Researcher: The target is a DUF2087 domain-containing protein from Eubacteriales.

Its sequence: MDLKSELRNYLDDEGRLKLYPSKKKYKILSLMFFASKFEKGVSYTEKEVNEILDKAHTFNDRCLIRRELFNKGFLGRLDDCSKYWLEEKQPELNDFKLD

The starting nanobody: QVQLQESGGGLVQAGGSLRLSCAASGGTSSISEMAWFRQAPGKAREFAAGIALYSGNPDYEDSVKGRFTISRDNAKNTMYLQMNSLKPEDTAVYYCAAESRSLGENGNISFFYDYWGKGTQVTVSS

Co-folded model of the target and the binder:
Amino acid sequence: MDLKSELRNYLDDEGRLKLYPSKKKYKILSLMFFASKFEKGVSYTEKEVNEILDKAHTFNDRCLIRRELFNKGFLGRLDDCSKYWLEEKQPELNDFKLD
Amino acid sequence: QVQLQESGGGLVQAGGSLRLSCAASGGTSSISEMAWFRQAPGKAREFAAGIALYSGNPDYEDSVKGRFTISRDNAKNTMYLQMNSLKPEDTAVYYCAAESRSLGENGNISFFYDYWGKGTQVTVSS
Repeated sequence: MDLKSELRNYLDDEGRLKLYPSKKKYKILSLMFFASKFEKGVSYTEKEVNEILDKAHTFNDRCLIRRELFNKGFLGRLDDCSKYWLEEKQPELNDFKLD
Repeated sequence: QVQLQESGGGLVQAGGSLRLSCAASGGTSSISEMAWFRQAPGKAREFAAGIALYSGNPDYEDSVKGRFTISRDNAKNTMYLQMNSLKPEDTAVYYCAAESRSLGENGNISFFYDYWGKGTQVTVSS
């Protein structure tokens, strides 16, 4: 699956997401796009996560994106949010009821 | 079908406090997350605060951390947002939203913010 092609109407000329889509399929594809900016085996602080997200989108809603990435299983985190990591098993589009 | 009703909005002077309430009714046993979103005039709606109902873990948008506190009364199916040290920049319509989790027929999972209140206006005057 080519995320850039699927999201082309949601990306600006610099490849940043311009808005968090309203349609469920494209919400999940957007989260896959954000997750692709993280490396497996790396530990991130919340500030580092925010910096990565800020570079990848233009609509200034990093807290929602970060929470969605955690809640939907793309990122793991400690309960006090002091440490984040990319989950080894990444969610797939078919894991979600999209209708 | 979950229904959400906000209350507690109003006009307050800068530095003041308000407490928003969101009462949930209908099929509330499937609700996994509740959140407050806000929309200032001429701006996109943004996440302000959220709470996971099983763990009680809150999250806050950076500009409200330390000033806003989200909490839930499980017995009343009501979420609260205590807003202290209010600033004119907090002026917005505040929306209650809920995410319910349910298993689809194909084994897939629905967990999106599908339920929204009509919003309550908060206006902070200088």

What is the site like?

Modeller: It is a largely helical, highly charged surface, together with nearby strands, loops and the target's C-terminal tail. All structures and binding effects here are computed by a model, not measured. Numbering is sequential along each chain, with no antibody scheme.

Researcher: What does I51D+S110W do? In CDR2, I51 only grazes target R67, while S110 in CDR3 rests against target K97.

Modeller: This design is expected to be a stronger binder and becomes the parent. The D51 backbone hydrogen-bonds to target R67. W110 lies against target K72, P91 and F96 and hydrogen-bonds to the D95 backbone. Binder N57 and N106 gain hydrogen bonds, while N108 loses its packing. The broad indole may help, but neither replacement is tested alone.

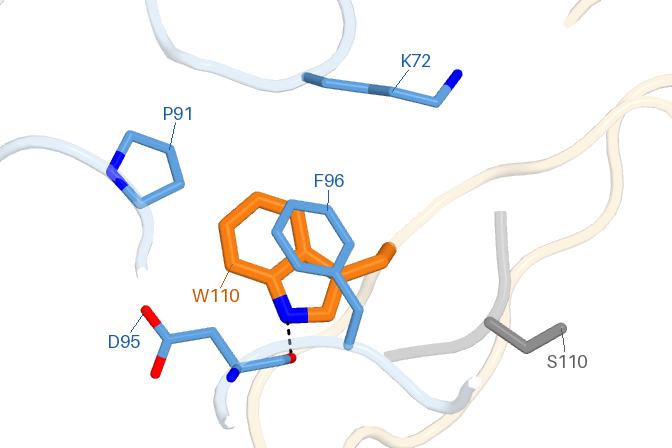
S110W beside target K72, P91, D95 and F96 (blue), with the old side chain gray, the new one orange and the old binder laid onto the new pose. Throughout, dashed lines are the polar contacts of just the one model drawn; the text counts only contacts that most of the models share.

Researcher: And E33D+D59Y? Binder E33, in CDR1, forms a salt bridge with target R67; D59, in CDR2, pairs with target R67 and R77.

Modeller: A much weaker binder is expected, so the parent stays. No reliable pose emerges. Shortening one acid and removing the other probably disrupts the pairing with these arginines.

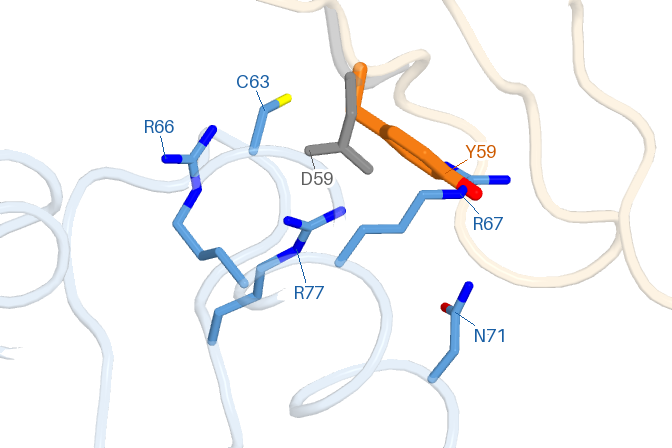
D59Y laid onto the parent's pose, with target C63, R66, R67, N71 and R77.

Researcher: E33Y+L103E changes that same partner of target R67, plus a CDR3 leucine that brushes target K97.

Modeller: It is expected to be a far weaker binder than the parent. Its placement is uncertain, but tyrosine cannot supply glutamate's negative charge, a plausible cause.

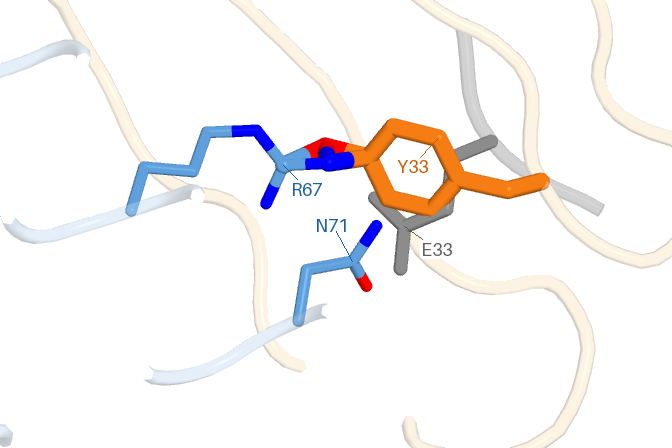
E33Y with target R67 and N71.

Researcher: What about M34W+D59H? M34 in CDR1 hardly reaches target R67, whereas D59 packs against it and bridges to both arginines.

Modeller: Expect a much weaker binder. The new contacts are unresolved. Histidine lacks the negative charge, and tryptophan might strain the nanobody's core, where this methionine usually points.

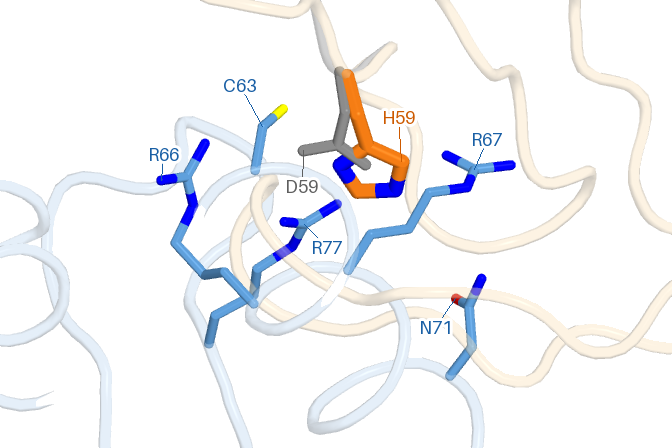
D59H on the parent's pose, near target C63, R66, R67, N71 and R77.

Researcher: In CDR3, E105 skims target N94, D95 and F96, and N106 hydrogen-bonds to target D95 and the N94 backbone. How does E105R+N106D fare?

Modeller: The design is expected to be a weaker binder. R105 packs against target N94 and makes a backbone hydrogen bond with D95, but D106 puts a negative charge beside that aspartate. Repulsion and the lost asparagine bonds may outweigh the gains.

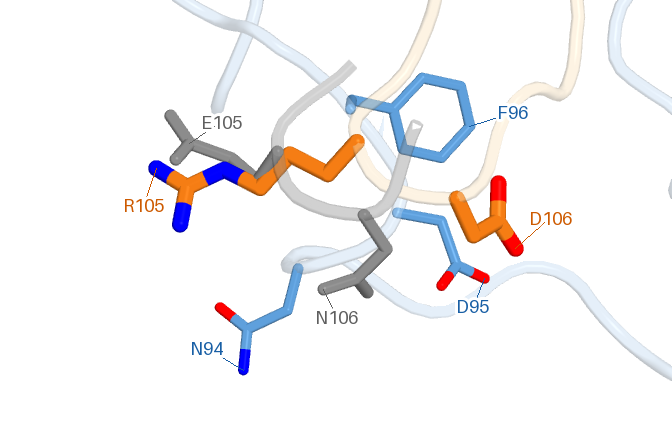
E105R+N106D with target N94, D95 and F96.

Researcher: Take E33Y+F112W. E33 pairs with target R67, and F112 in CDR3 sits against target K24, I28 and K72.

Modeller: Here the expectation is a far weaker binder, with no dependable pose. The salt bridge is again forfeited, so any cost of the larger ring at 112 cannot be separated out.

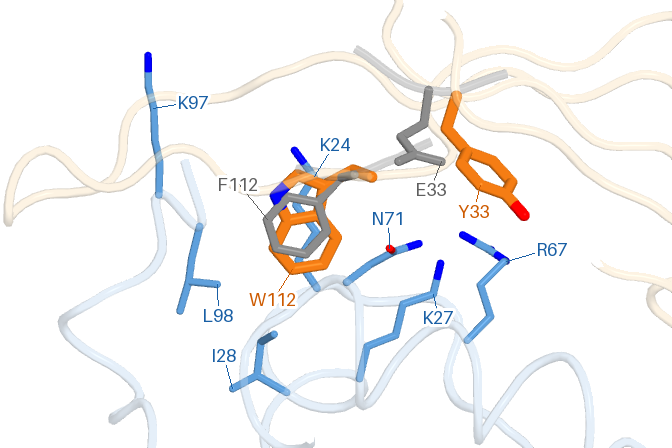
E33Y+F112W with target K24, K27, I28, R67, N71, K97 and L98.

Researcher: E105I+N106G revisits the light contact and hydrogen bonds around target N94 and D95. What follows?

Modeller: That is expected to be a much weaker binder. Neither new residue holds a steady contact, although binder F112 gains packing against target K27. Glycine removes the hydrogen-bonding amide and may loosen the loop.

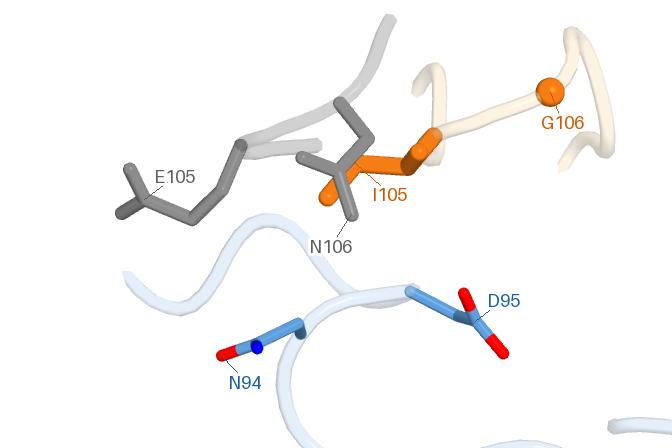
E105I+N106G near target N94 and D95, with the old binder laid onto the new pose.

Researcher: And D59N+F112M, changing the acid at target R67 and R77 and the ring against target K24, I28 and K72?

Modeller: A far weaker binder is expected, and its pose is unsettled. Asparagine keeps aspartate's shape without its charge, which hints that charge matters at 59, though losing the ring could also be responsible.

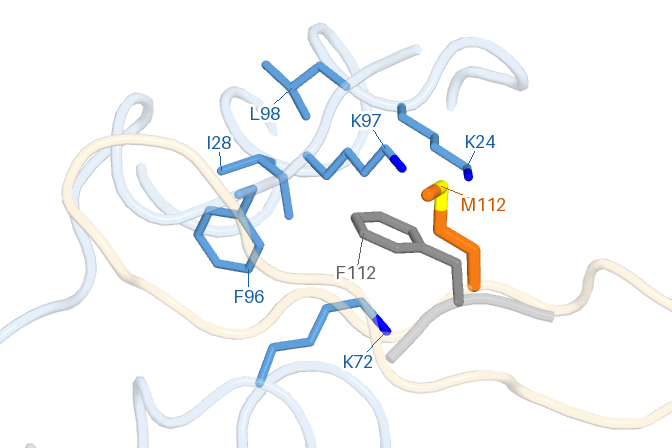
F112M on the parent's pose, with target K24, I28, K72, F96, K97 and L98.

Researcher: What of E105F+Y113V? E105 lightly touches the target's tail, and Y113, also in CDR3, hydrogen-bonds to target R67.

Modeller: It is expected to be a much weaker binder. There is no trustworthy geometry to inspect, but valine lacks tyrosine's hydroxyl, so target R67 may lose a partner.

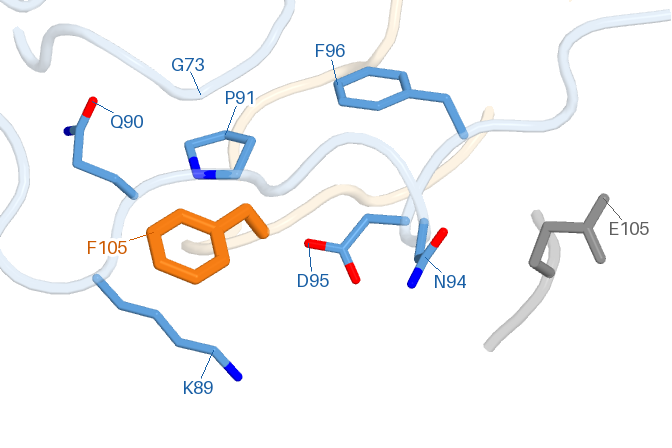
E105F on the parent's pose, with target G73, K89, Q90, P91, N94, D95 and F96.

Researcher: Consider G50D+F112Y. G50 in CDR2 scarcely meets target R67, while F112 lies against target K24, I28 and K72.

Modeller: Expect a far weaker binder, without a clear pose. Aspartate may not fit where glycine sits, or the added hydroxyl may suit the nonpolar contact poorly.

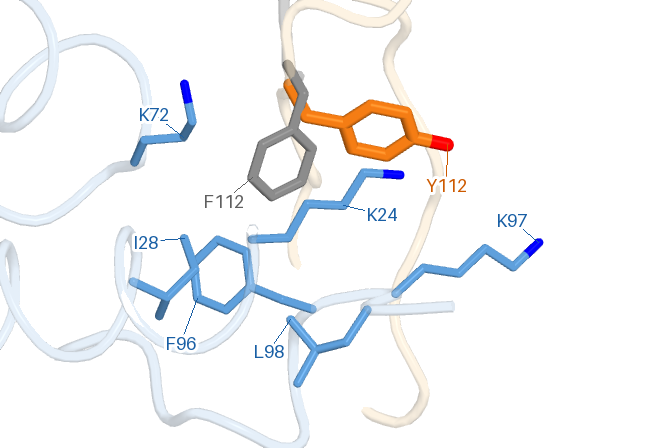
F112Y with target K24, I28, K72, F96, K97 and L98.

Researcher: How about W110A+F111D? W110 contacts target K72, P91, D95 and F96, and its CDR3 neighbor F111 bonds through its backbone to target K72.

Modeller: This design is expected to be a much weaker binder. A110 only grazes target K72 and F96. D111 keeps the backbone bond and adds a salt bridge to target K24. Binder I109 and F112 gain packing, but D51 loses its bond to target R67. The new charge pair apparently cannot compensate for removing both rings.

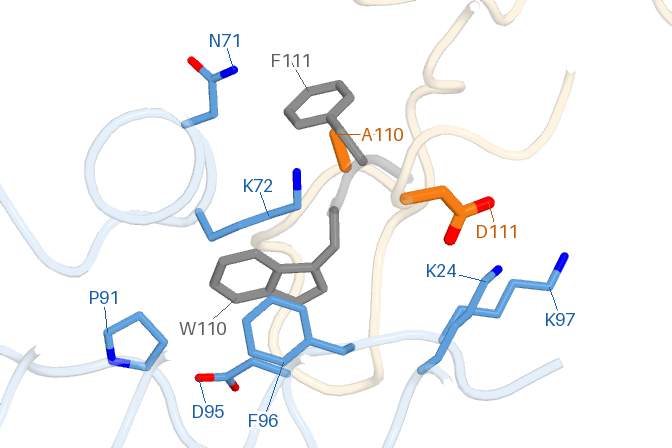
W110A+F111D with target K24, N71, K72, P91, D95, F96 and K97.

Researcher: And W110N+F111V, replacing those same residues at target K72 and the tail?

Modeller: A stronger binder is expected, and this becomes the parent, retaining D51. N110 hydrogen-bonds to target K24 and leans on K97. V111 keeps the backbone bond and packs against target K72 and F96. Binder N108 regains packing with target D95, while N106 loses its bond there. Binder D59 adds a salt bridge to target R66 but nears the like-charged E46. So neither ring is essential; a polar 110 beside a compact, nonpolar 111 may simply fit better.

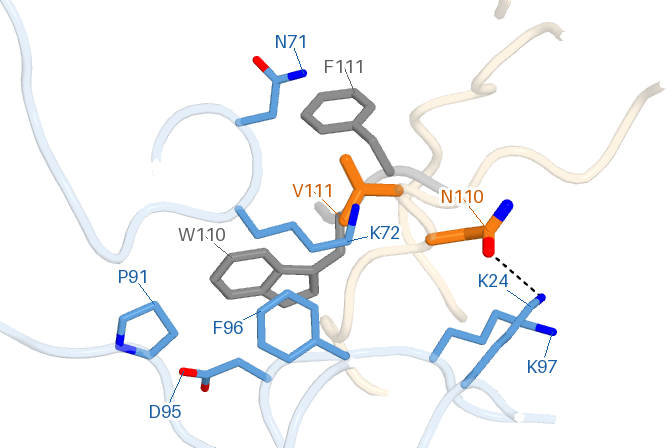
W110N+F111V with target K24, N71, K72, P91, D95, F96 and K97.

Researcher: What does I109P+F112E do? In CDR3, I109 pairs backbones with target D95 and K97 and touches F96. F112 now contacts target K24, K27, I28 and K72.

Modeller: Against the new parent, it is expected to be a far weaker binder, with no reliable placement. Proline lacks the backbone NH used in such pairing, and glutamate probably substitutes poorly for a ring, even among lysines.

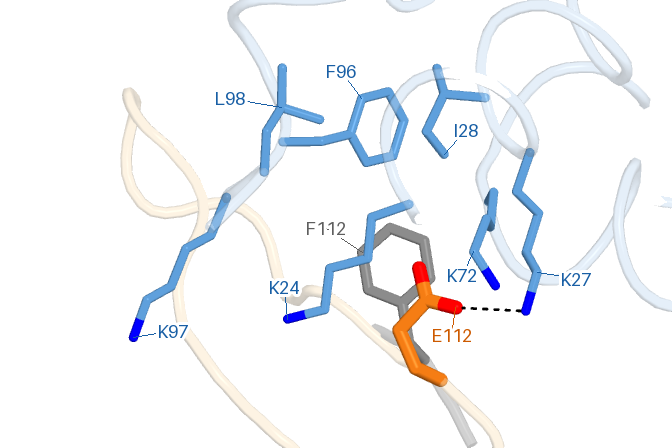
F112E with target K24, K27, I28, K72, F96, K97 and L98.

Researcher: And N57Y+N108W? N57 in CDR2 hydrogen-bonds to target R67 and R77; N108 in CDR3 rests on target D95, F96 and K97.

Modeller: The expectation is a much weaker binder. Y57 bonds through its backbone to target R77 and packs against D80 and C81, but the R67 bond is gone. W108 keeps only target F96 and K97. Bulky rings may displace contacts that the small amides allow.

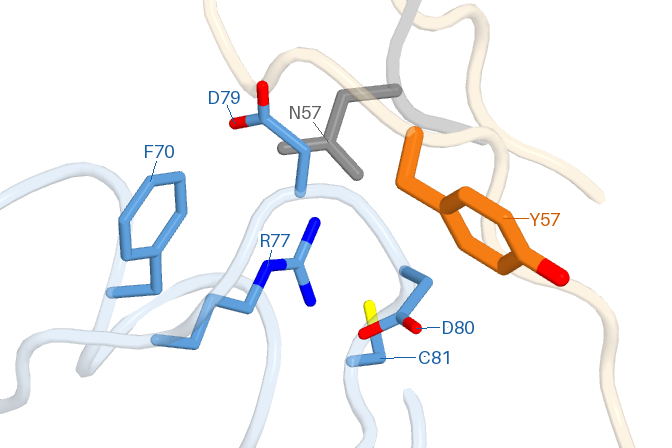
N57Y with target F70, R77, D79, D80 and C81.

Researcher: D51Y+P58W alters two CDR2 residues that only brush target R67. What happens?

Modeller: It is expected to be a weaker binder. Both new residues still hardly meet that arginine, so the contacts do not explain the result.

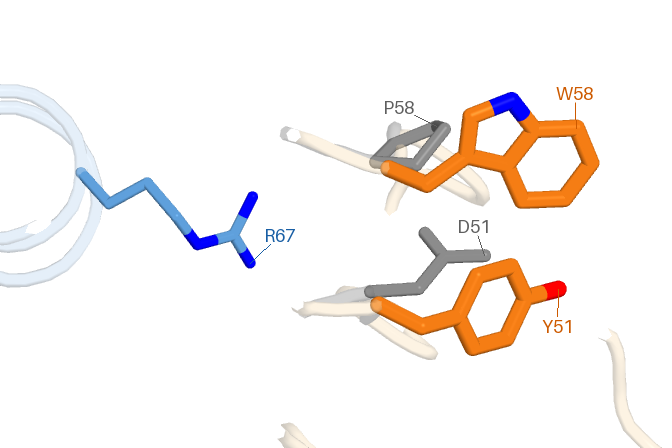
D51Y+P58W with target R67.

Researcher: What about I109T+D114S? I109 pairs with the tail's backbone and touches target F96, while D114 in CDR3 forms a salt bridge with target K24.

Modeller: A far weaker binder is expected, its pose undetermined. Threonine could keep the backbone bonds, so reduced nonpolar packing or the missing salt bridge seems the likelier cause.

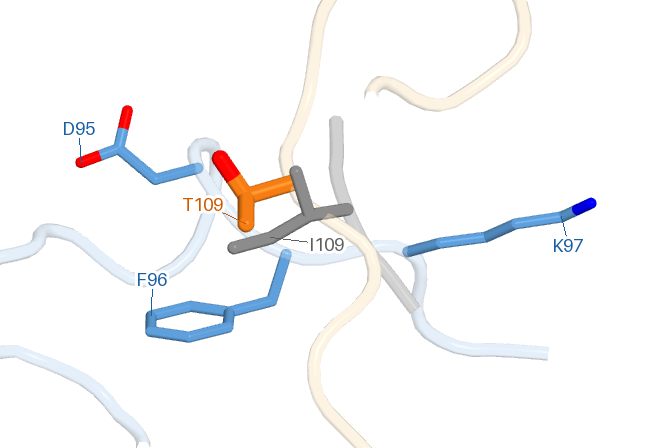
I109T with target D95, F96 and K97.

Researcher: Which design is best overall?

Modeller: The one carrying I51D+S110N+F111V relative to the start. It is expected to be a much stronger binder than the starting nanobody, and its interface is predicted with confidence.

Its sequence: QVQLQESGGGLVQAGGSLRLSCAASGGTSSISEMAWFRQAPGKAREFAAGDALYSGNPDYEDSVKGRFTISRDNAKNTMYLQMNSLKPEDTAVYYCAAESRSLGENGNINVFYDYWGKGTQVTVSS

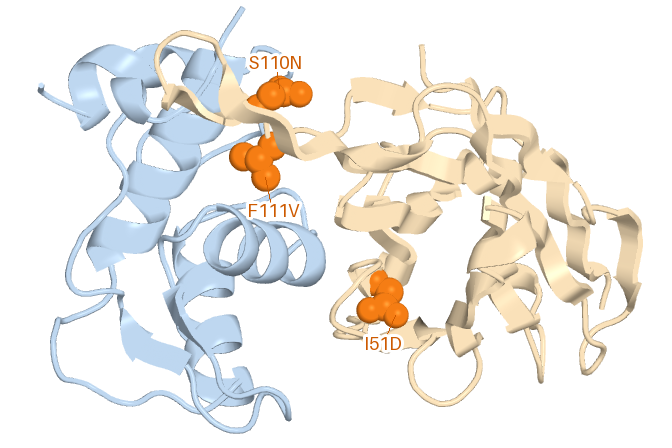
The whole final complex, with the target pale blue, the binder pale orange and side chains differing from the start as orange spheres.

Researcher: What does this target want from a binder?

Modeller: The predictions favor acids at binder 33 and 59 and a small hydrogen-bonding residue at 57, facing target R67 and its neighboring arginines. Framework F37 and F47 cover target L64, and binder D62, K65 and E99 pair with target R62, E46 and K72, though these positions are never varied.

In CDR3, they favor N108 and I109 along the target's tail, polar N110 beside nonpolar V111, F112 against target I28 and the surrounding lysines, and an acid at 114 for target K24.

They disfavor removing the paired acids, putting an acid at 106 beside target D95, interrupting backbone pairing at 109, and bulky rings at 57 and 108. Because every design changes two residues, these single-position preferences remain inferences.